Q: What surface does the binder have to cover?

A: It is a patch made mostly of β-strands, where acidic side chains sit among greasy ones, flanked by a stretch of helix that offers isoleucines and an arginine. The target is the sporulation initiation phosphotransferase Spo0B (stage 0 sporulation protein B) from Bacillus, and the binder is a 63-residue minibinder. Every structure and binding effect described here is a computer prediction, not a laboratory result.

Target sequence: MKEPKNVVEILRHARHDWLNQLQLIKGNLDLGKTNRAKEIIDEIIIDARNESNLSNLGLDDFSSLLLTCNWMQHFFRLEYEVLVTKGTFPLEDQEITAWMNKLFLYLEDSFDPKAENHVFISIEVATEWTRLLFEVRGEFLPNSNIVTYIHKHPLKNGTVDLIEEMEGELAFAIMISE

Starting binder sequence: MRRYRRIKRKLRKLMSRLMYLAMKTKDPSKKKFYFSDYLKLKRLYRKLERKYPGDDFFDDFFV

Here is the predicted structure of the unmutated complex.
């Protein structure tokens, strides 16, 4: 059962993340590792930019799904980026959220829970198109078939023409048009 | 000298061109070739972005 999200609980998680980041920066400064401290700050800034761009899509449930994903102790770690050049995301919040949640559940069942598994999502919103790029890495269980799943469960108005498979790695792109 | 800005700009142009070719090309073998090269450059670009973030992306927070 999914945990309900309220403002106090969300702020508690965010505060713990901020405090951990500040302690890591201070610790490196105390050790005289100024370059490492700067690198951590730069990483935080990149992550904050991606969070801001995600929130600005106007997709509250979708944003919540991605923002809280790594809090949930999944068999995979999520990384994402959001690149907005111009335009608006072309699907309703409920549509993309439901589709992504089902994909995450399938990926959870597809990964070896003992392995280091990673999912990277790049969301690019442009004037005439929106693209979702997925890079999925890890150890897959023998009877999983992520490519077949993607074809059987298409995203509304989305097409999948670009798929690349390698050992322990799958990348694909979904182009969304109106 | 901050050469990383020029390198990142060049990579973005190459990535955009490769993605365009991957989407336009009808030949499945060429499509796969262009997408594979795009993915390689995307990974390199992400490493450069994390190591050498642009000075101007702070502006995204204060608009």
């Amino acid at each position: 059962m999914k945990e309900p999200k309220n403002v106090v609980e969300i702020l508690r998680h965010a505060r713990h993340d901020w405090l951990n980041q500040l302690q890591l920066i201070k610790g490196n400064l105390d050790l005289g590792k100024t370059n490492r401290a700067k690198e951590i700050i730069d990483e935080i800034i990149i992550d904050a930019r991606n969070e801001s761009n995600l929130s600005n899509l106007g997709l509250d449930d979708f944003s919540s799904l991605l923002l809280t994903c790594n809090w949930m102790q999944h068999f995979f770690r999520l990384e994402y980026e959001v690149l907005v050049t111009k335009g608006t995301f072309p699907l309703e919040d409920q549509e993309i959220t439901a589709w992504m949640n089902k994909l995450f559940l399938y990926l959870e069942d597809s990964f070896d829970p003992k392995a280091e598994n990673h999912v990277f999502i790049s969301i690019e919103v442009a004037t005439e198109w929106t693209r979702l790029l997925f890079e999925v890495r890890g150890e897959f269980l023998p009877n999983s078939n992520i490519v077949t799943y993607i074809h059987k469960h298409p995203l509304k108005n989305g097409t999948v023409d670009l798929i690349e498979e390698m050992e322990g790695e799958l990348a694909f792109a979904i182009m969304i048009s109106e | 000298m901050r050469r990383y800005r020029r390198i990142k700009r060049k990579l973005r142009k190459l990535m955009s061109r490769l993605m365009y070719l991957a989407m336009k090309t009808k030949d499945p073998s060429k499509k796969k070739f262009y997408f594979s090269d795009y993915l390689k450059l995307k990974r390199l670009y992400r490493k450069l972005e994390r190591k050498y973030p642009g000075d101007d992306f702070f502006d995204d927070f204060f608009v």

On the target, the strands supply the acids E79, E81, E135, E164, E169 and D161, the greasy L133, L162, I163, A171, A173 and M175, and the basic R131 and R137. The helix supplies D42, I45, I46 and R49. In the starting model, the binder's helix 1 lies near the target's R131 and L162, its helix 2 crosses the acidic strands, and its helix 3 rests on the target's helix. Each variant below is compared with the current lead, which at first is the starting design.

Q: Is the M19Y, M23R, G54I variant worth synthesizing if my goal is tighter predicted binding?

A: Yes, likely worth it: binding is predicted to improve, and this variant becomes the current lead. On helix 1, M19 lies against the target's R131 and L162. Y19 keeps R131, reaches D161 and M175, and hydrogen-bonds to D161. Four residues along, M23 touches L162 and M175, while R23 keeps M175, forms a salt bridge with D161 and hydrogen-bonds to T159. On helix 3, neither G54 nor I54 has a steady target contact. The whole pose also shifts, and the binder's R12 gains a salt bridge with the target's E124. A plausible reason for the gain is that polar and positive groups suit the acidic D161 better than methionines do, but three replacements arrive together and none can be credited alone.

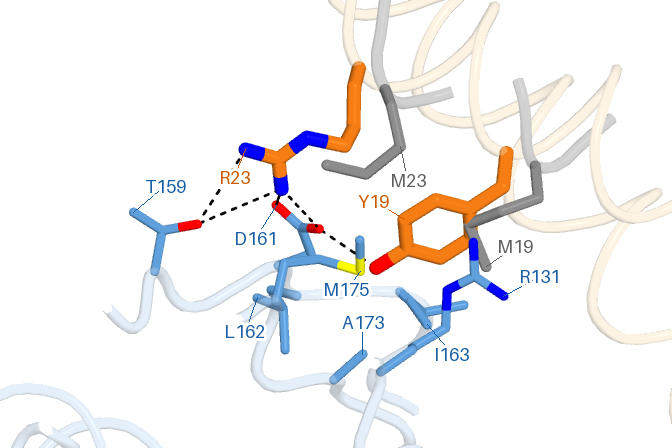
Close-up of M19Y and M23R, with the old side chains in gray, the new ones in orange and target residues including R131, T159, D161 and M175 in blue. Only one of the repeated predictions is pictured each time, with dashes for its possible hydrogen bonds; a bond that most other predictions lack is treated as absent in the text.

Q: We are trying to decide which designs to keep, so may I ask whether the R12L, L39K, P53L variant should bind the target worse than the current lead?

A: Yes, far worse by prediction, so the lead stays. The model finds no trustworthy placement for this variant, which leaves only the old contacts to reason from. In the lead, R12 on helix 1 pairs with the target's E124 and touches L83. L39 on helix 2 sits against E135, I163, E164 and A171. P53, at the start of helix 3, rests on D42, I45 and I46. One likely problem is that K39 brings a charge to a spot where leucine meets the greasy I163 and A171, though the three replacements cannot be separated here.

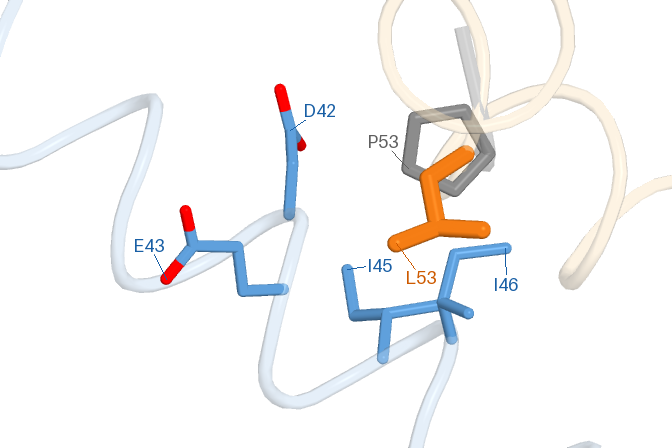
Close-up of P53L, with the variant laid onto the earlier design's pose, near the target's D42, E43, I45 and I46.

Q: quick q: does Y19L plus K42E make the binder bind the target better?

A: No, it is predicted to bind far worse, and the lead is unchanged. Again no reliable pose emerges. Y19 has been touching the target's R131, D161 and M175, with a hydrogen bond to D161 that leucine cannot make. K42 on helix 2 has been pairing with E81, hydrogen-bonding to S122 and lying on L133. Glutamate there would probably be repelled by E81. Either loss could matter, and this variant doesn't say which matters more.

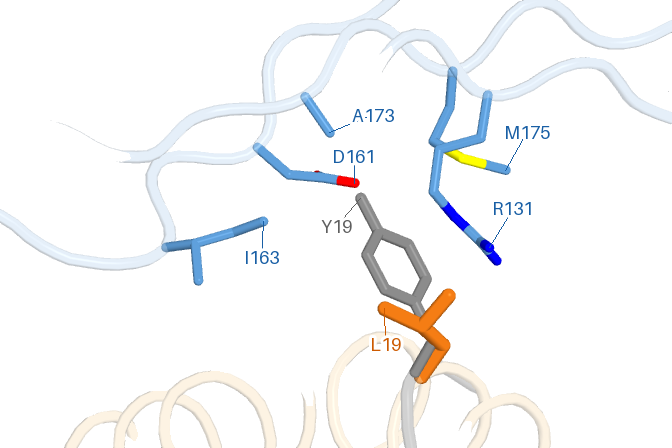
Close-up of Y19L, with the variant laid onto the earlier design's pose, near the target's R131, D161, I163, A173 and M175.

Q: Is the R46E variant worth synthesizing if my goal is tighter predicted binding?

A: No, it is predicted to bind far worse, and the lead stays. R46 sits on helix 2, where it forms salt bridges with the target's E79 and E135 and packs against F120. With E46 the model can no longer place the binder with confidence. This is a single replacement, so the predicted loss belongs to it. The likely reason is simple: a negative side chain now faces two negative ones.

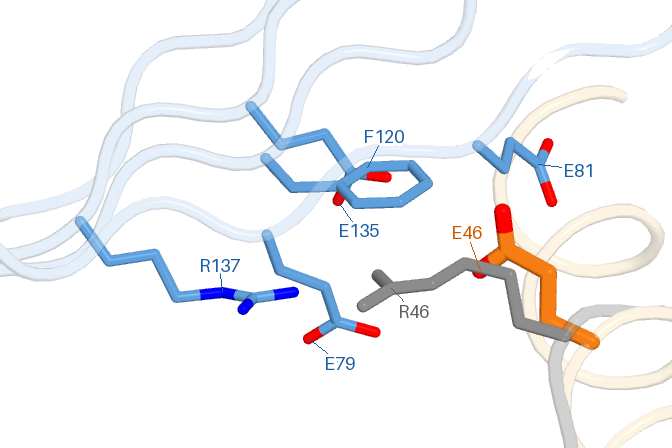
Close-up of R46E, with the variant laid onto the earlier design's pose, near the target's E79, E81, F120, E135 and R137.

Q: We are trying to decide which designs to keep, so may I ask whether the F57I variant should bind the target worse than the current lead?

A: No, about the same as the lead by prediction, so the lead is kept and F57 stays in it. F57 is on helix 3, where it only grazes the target's I45. I57 makes fuller contact with I45 and also touches R49, while the binder's R50 picks up a salt bridge with the target's E43. These extra contacts bring no predicted gain. Perhaps one greasy side chain simply does the job of another here.

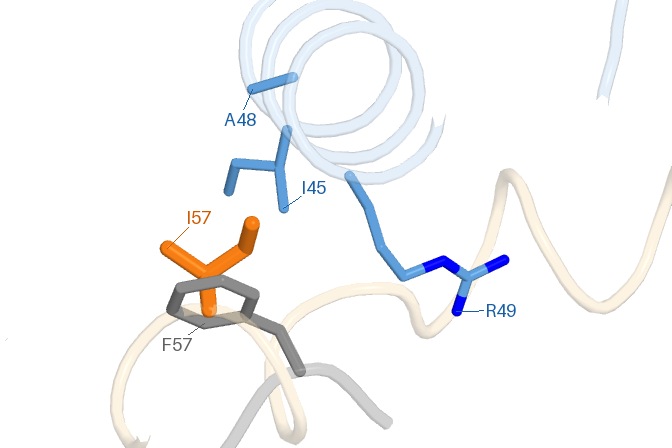
Close-up of F57I, with the old binder laid onto the new pose, near the target's I45, A48 and R49.

Q: quick q: does the Y19W, F35Y, F57Y variant bind the target better?

A: No, binding is predicted to be far worse, and the lead holds. W19 still lies on the target's R131 and M175 and adds I163 and A173, but it loses D161, both the contact and the hydrogen bond. On helix 2, Y35 keeps the contacts F35 had with D161 and I163 and gains a hydrogen bond to D161. On helix 3, Y57 barely reaches I45 and R49. Elsewhere, the binder's R12 loses its salt bridge with E124. Tryptophan's failure to replace the tyrosine's bond to D161 may contribute, but the contacts don't fully explain so large a drop, and the three replacements come as a set.

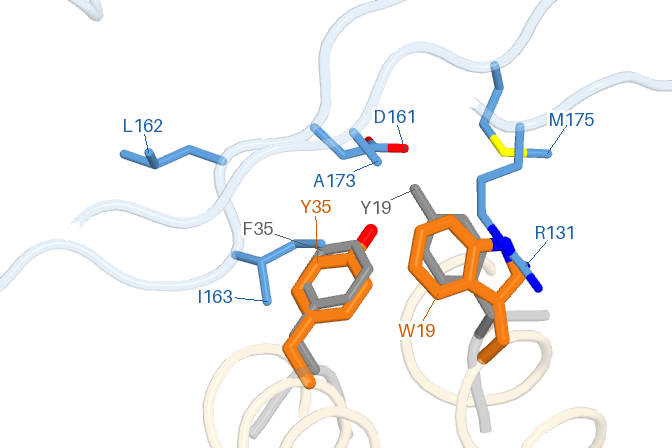
Close-up of Y19W and F35Y near the target's R131, D161, L162, I163, A173 and M175.

Q: Is the R46F variant worth synthesizing if my goal is tighter predicted binding?

A: No, it is predicted to bind worse, so the lead stays. The arginine's salt bridges with the target's E79 and E135 disappear, as does its packing on F120. F46 finds no steady partner on the target, and the binder settles into a different pose. Phenylalanine is bulky and greasy but has no charge to offer the acids, which is the likely cost. Since nothing else changes, the predicted loss belongs to this replacement.

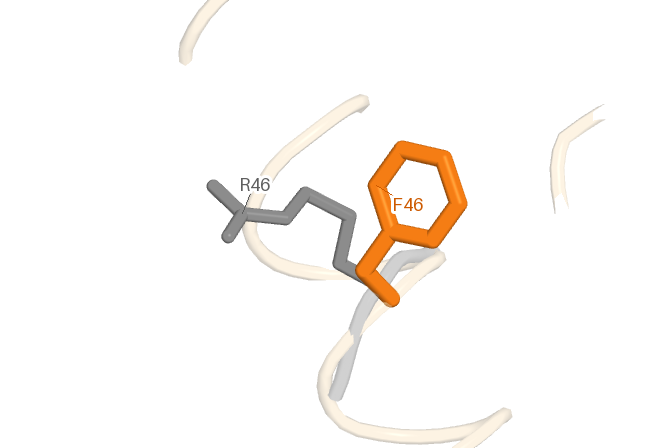
Close-up of R46F, with the old binder laid onto the new pose and no target residue close enough to be drawn.

Q: We are trying to decide which designs to keep, so may I ask whether the E49R variant should bind the target worse than the current lead?

A: No, it should bind better by prediction, and it becomes the current lead. E49, on helix 2, forms a salt bridge with the target's R49. The binder's new R49 sits near that same target arginine, a clash of like charges, yet it pairs with the target's E81. Around it, the binder's R46 also gains a salt bridge with E81, K42 pairs with E124 in place of R12, and Y38 exchanges its packing on L133 for a hydrogen bond to R131. The likely reading is that another positive charge near the acidic strands is worth more than the salt bridge given up.

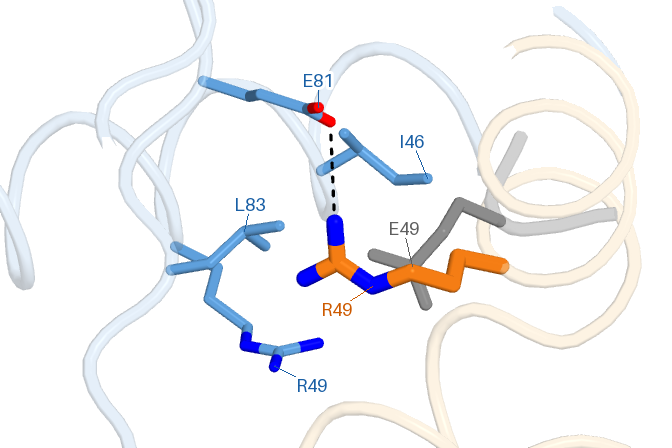
Close-up of E49R near the target's I46, R49, E81 and L83.

Q: quick q: does S36A with R46M and R49K make the binder bind the target better?

A: No, it is predicted to bind far worse, and the lead is unchanged. All three positions are on helix 2, and the model offers no dependable pose for the variant. S36 has no steady contact to lose. R46 has salt bridges with the target's E81 and E135 and packs on F120. The binder's R49 pairs with E81, and lysine would at least keep its positive charge. The loss of charge at M46 is therefore a reasonable suspect, but the three replacements are not tested apart.

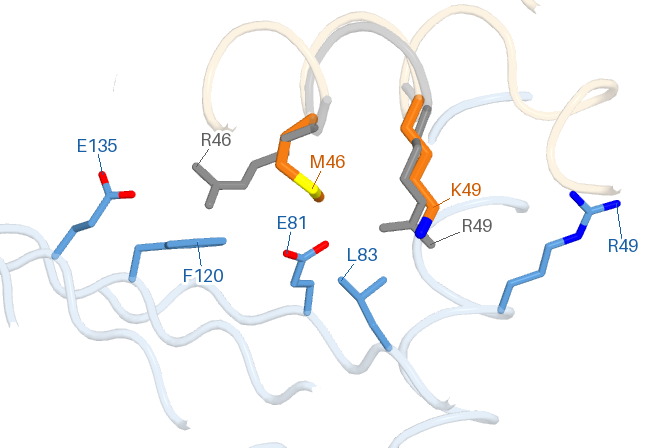
Close-up of R46M and R49K near the target's R49, E81, L83, F120 and E135.

Q: Is the Y19F variant worth synthesizing if my goal is tighter predicted binding?

A: No, it is predicted to bind worse, and the lead stays. This replacement removes little more than a hydroxyl group. F19 still packs on the target's R131 and M175 and adds A173, but its contact with D161 and the hydrogen bond there are gone. Some neighbors rearrange too: the binder's K42 gains a salt bridge with E81 while R46 loses its own with E81. The likely cost is the missing hydroxyl, since phenylalanine's ring has nothing polar to offer D161.

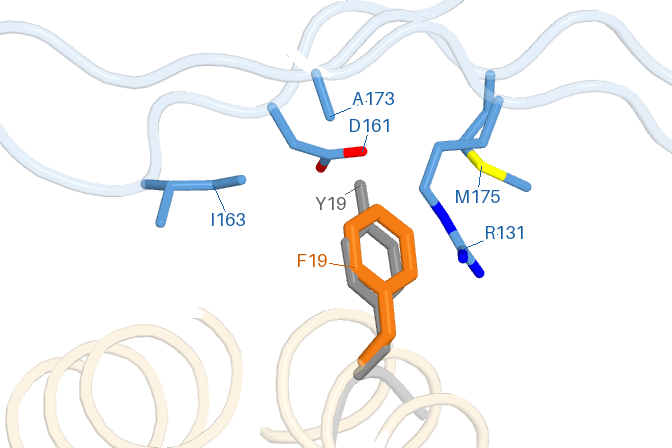
Close-up of Y19F near the target's R131, D161, I163, A173 and M175.

Q: We are trying to decide which designs to keep, so may I ask whether the F35R variant should bind the target worse than the current lead?

A: Yes, worse than the lead by prediction, so F35 stays. On helix 2, F35 packs on the target's D161, L162 and I163. R35 keeps L162 and I163 and adds a hydrogen bond to the backbone of L162, but it shows no salt bridge with the nearby D161. A charged side chain probably suits the greasy L162 and I163 less well than an aromatic ring, and the new hydrogen bond does not appear to make up for it.

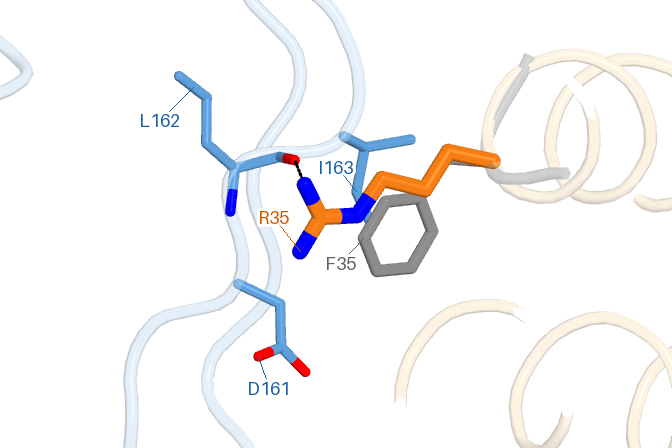
Close-up of F35R near the target's D161, L162 and I163.

Q: quick q: does L39K together with F57Q make the binder bind the target better?

A: No, it is predicted to bind far worse, and the lead holds. No convincing pose comes out of the model. L39 has been resting on the target's E135, I163 and E164, and F57 on R49. Lysine might have been expected to like the two glutamates, but its charge is probably a poor match for I163. Glutamine at 57 is also more polar than the side chain it replaces, so the blame remains shared.

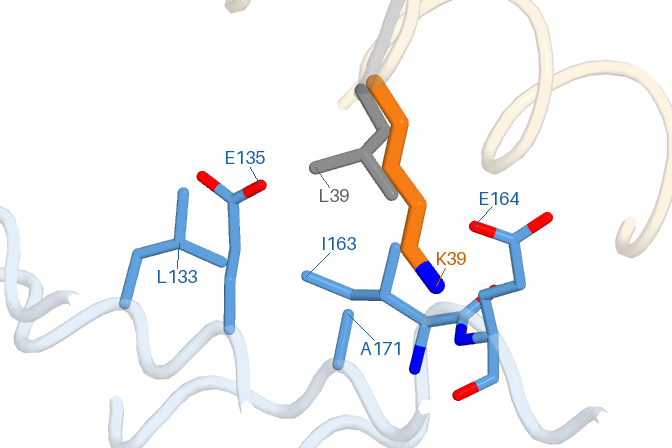
Close-up of L39K, with the variant laid onto the earlier design's pose, near the target's L133, E135, I163, E164 and A171.

Q: Is the Y19R, P53V variant worth synthesizing if my goal is tighter predicted binding?

A: No, it is predicted to bind far worse, and the lead stays. The model cannot place this variant reliably. Y19 has been packing on the target's R131, D161 and M175 and hydrogen-bonding to D161. Arginine could in principle pair with D161, but it would also bring a positive charge toward R131, which may be the trouble. P53 has been resting on D42, I45 and I46, and valine's effect there cannot be told apart from arginine's.

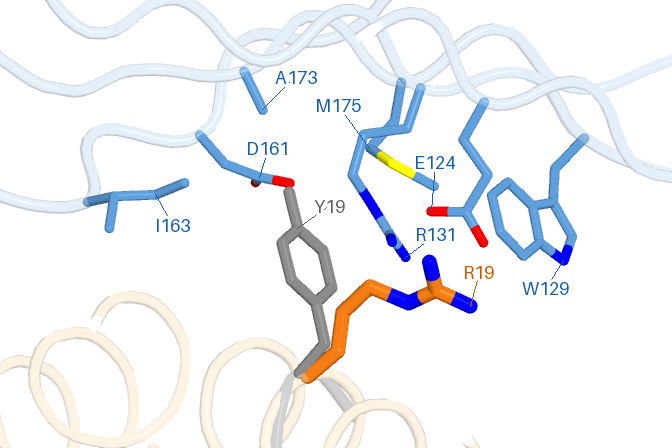
Close-up of Y19R, with the variant laid onto the earlier design's pose, near target residues including R131, D161, I163 and M175.

Q: We are trying to decide which designs to keep, so may I ask whether the K42A, F57I variant should bind the target worse than the current lead?

A: No, it should bind better by prediction, and it becomes the current lead. K42 gives up a hydrogen bond to the target's S122, a salt bridge with E124 and packing on L133, while A42 barely brushes L133. I57 packs on I45 where F57 had packed on R49. In return, the binder's R12 regains its salt bridge with E124 and touches L83, and Y19 adds A173. Perhaps removing one positive side chain lets another serve E124. F57I alone looked neutral in an earlier lead, which hints that K42A matters more, but the pair is not separated here.

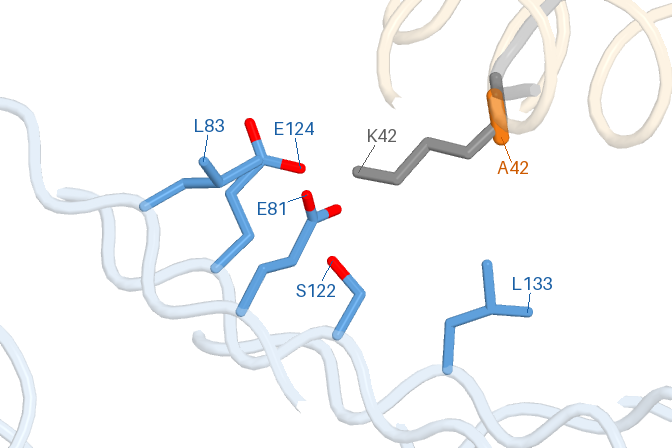
Close-up of K42A near the target's E81, L83, S122, E124 and L133.

Q: quick q: does A42M plus D60Q make the binder bind the target better?

A: No, it is predicted to bind worse, and the lead is unchanged. M42 packs on the target's L133 and E135, more contact than A42 has. On helix 3, D60 has a salt bridge with the target's R49, and Q60 replaces it with hydrogen bonds to R49 and N53. Meanwhile the binder's R12 loses L83, Y19 loses A173 and Y38 loses I163. Neutral glutamine is probably a weaker match for an arginine than aspartate is, though methionine's share in the result is unknown.

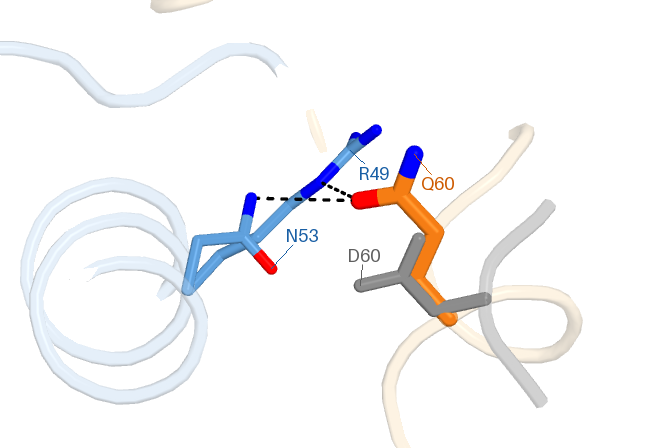
Close-up of D60Q near the target's R49 and N53.

Q: Which design comes out best overall?

A: The K42A, F57I variant, which also carries M19Y, M23R, G54I and E49R. It is predicted to bind far better than the starting design, with a confidently modelled interface.

Final binder sequence: MRRYRRIKRKLRKLMSRLYYLARKTKDPSKKKFYFSDYLKLARLYRKLRRKYPIDDIFDDFFV

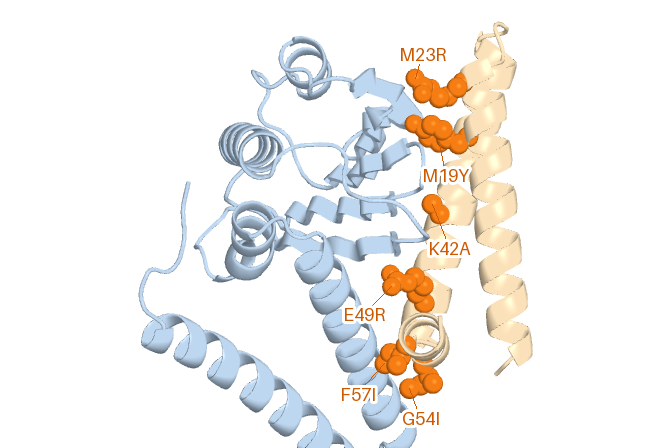
The whole final complex, with the target in pale blue, the binder in pale orange and the side chains that differ from the start as orange spheres.

Q: So what does this target want from a binder?

A: The predictions favor positive side chains on helix 2 facing the acidic strands. The clearest case is position 46, where arginine meets the target's E135 and F120: glutamate and phenylalanine are each predicted to lose when tried alone, and methionine loses in company. Arginine at 49, paired with E81, is favored over glutamate. The binder's R43 and R50 also pair with target acids in the final model, but they were never varied.

Position 19 wants a tyrosine, which can touch R131 and M175 while hydrogen-bonding to D161. Phenylalanine alone is predicted to be worse, and leucine, tryptophan and arginine all fail alongside other replacements. R23 offers D161 a salt bridge, though its own share of the gain is untested.

The greasy spots want greasy side chains. Phenylalanine at 35 is favored over arginine against L162 and I163, and leucine at 39 looks worth keeping, since both variants with lysine there fail, each with other changes present. More positive charge is therefore not always better. At 42, alanine appears in the best design, while glutamate and methionine appear only in losing combinations.

On helix 3, isoleucine serves at 57 about as well as phenylalanine. D60 seems worth keeping opposite the target's R49, and P53 against I45 and I46, but neither was tested alone. Above all, the predictions advise against placing negative charge before the target's glutamates, burying a charge among its greasy residues, or giving up the tyrosine's bond to D161.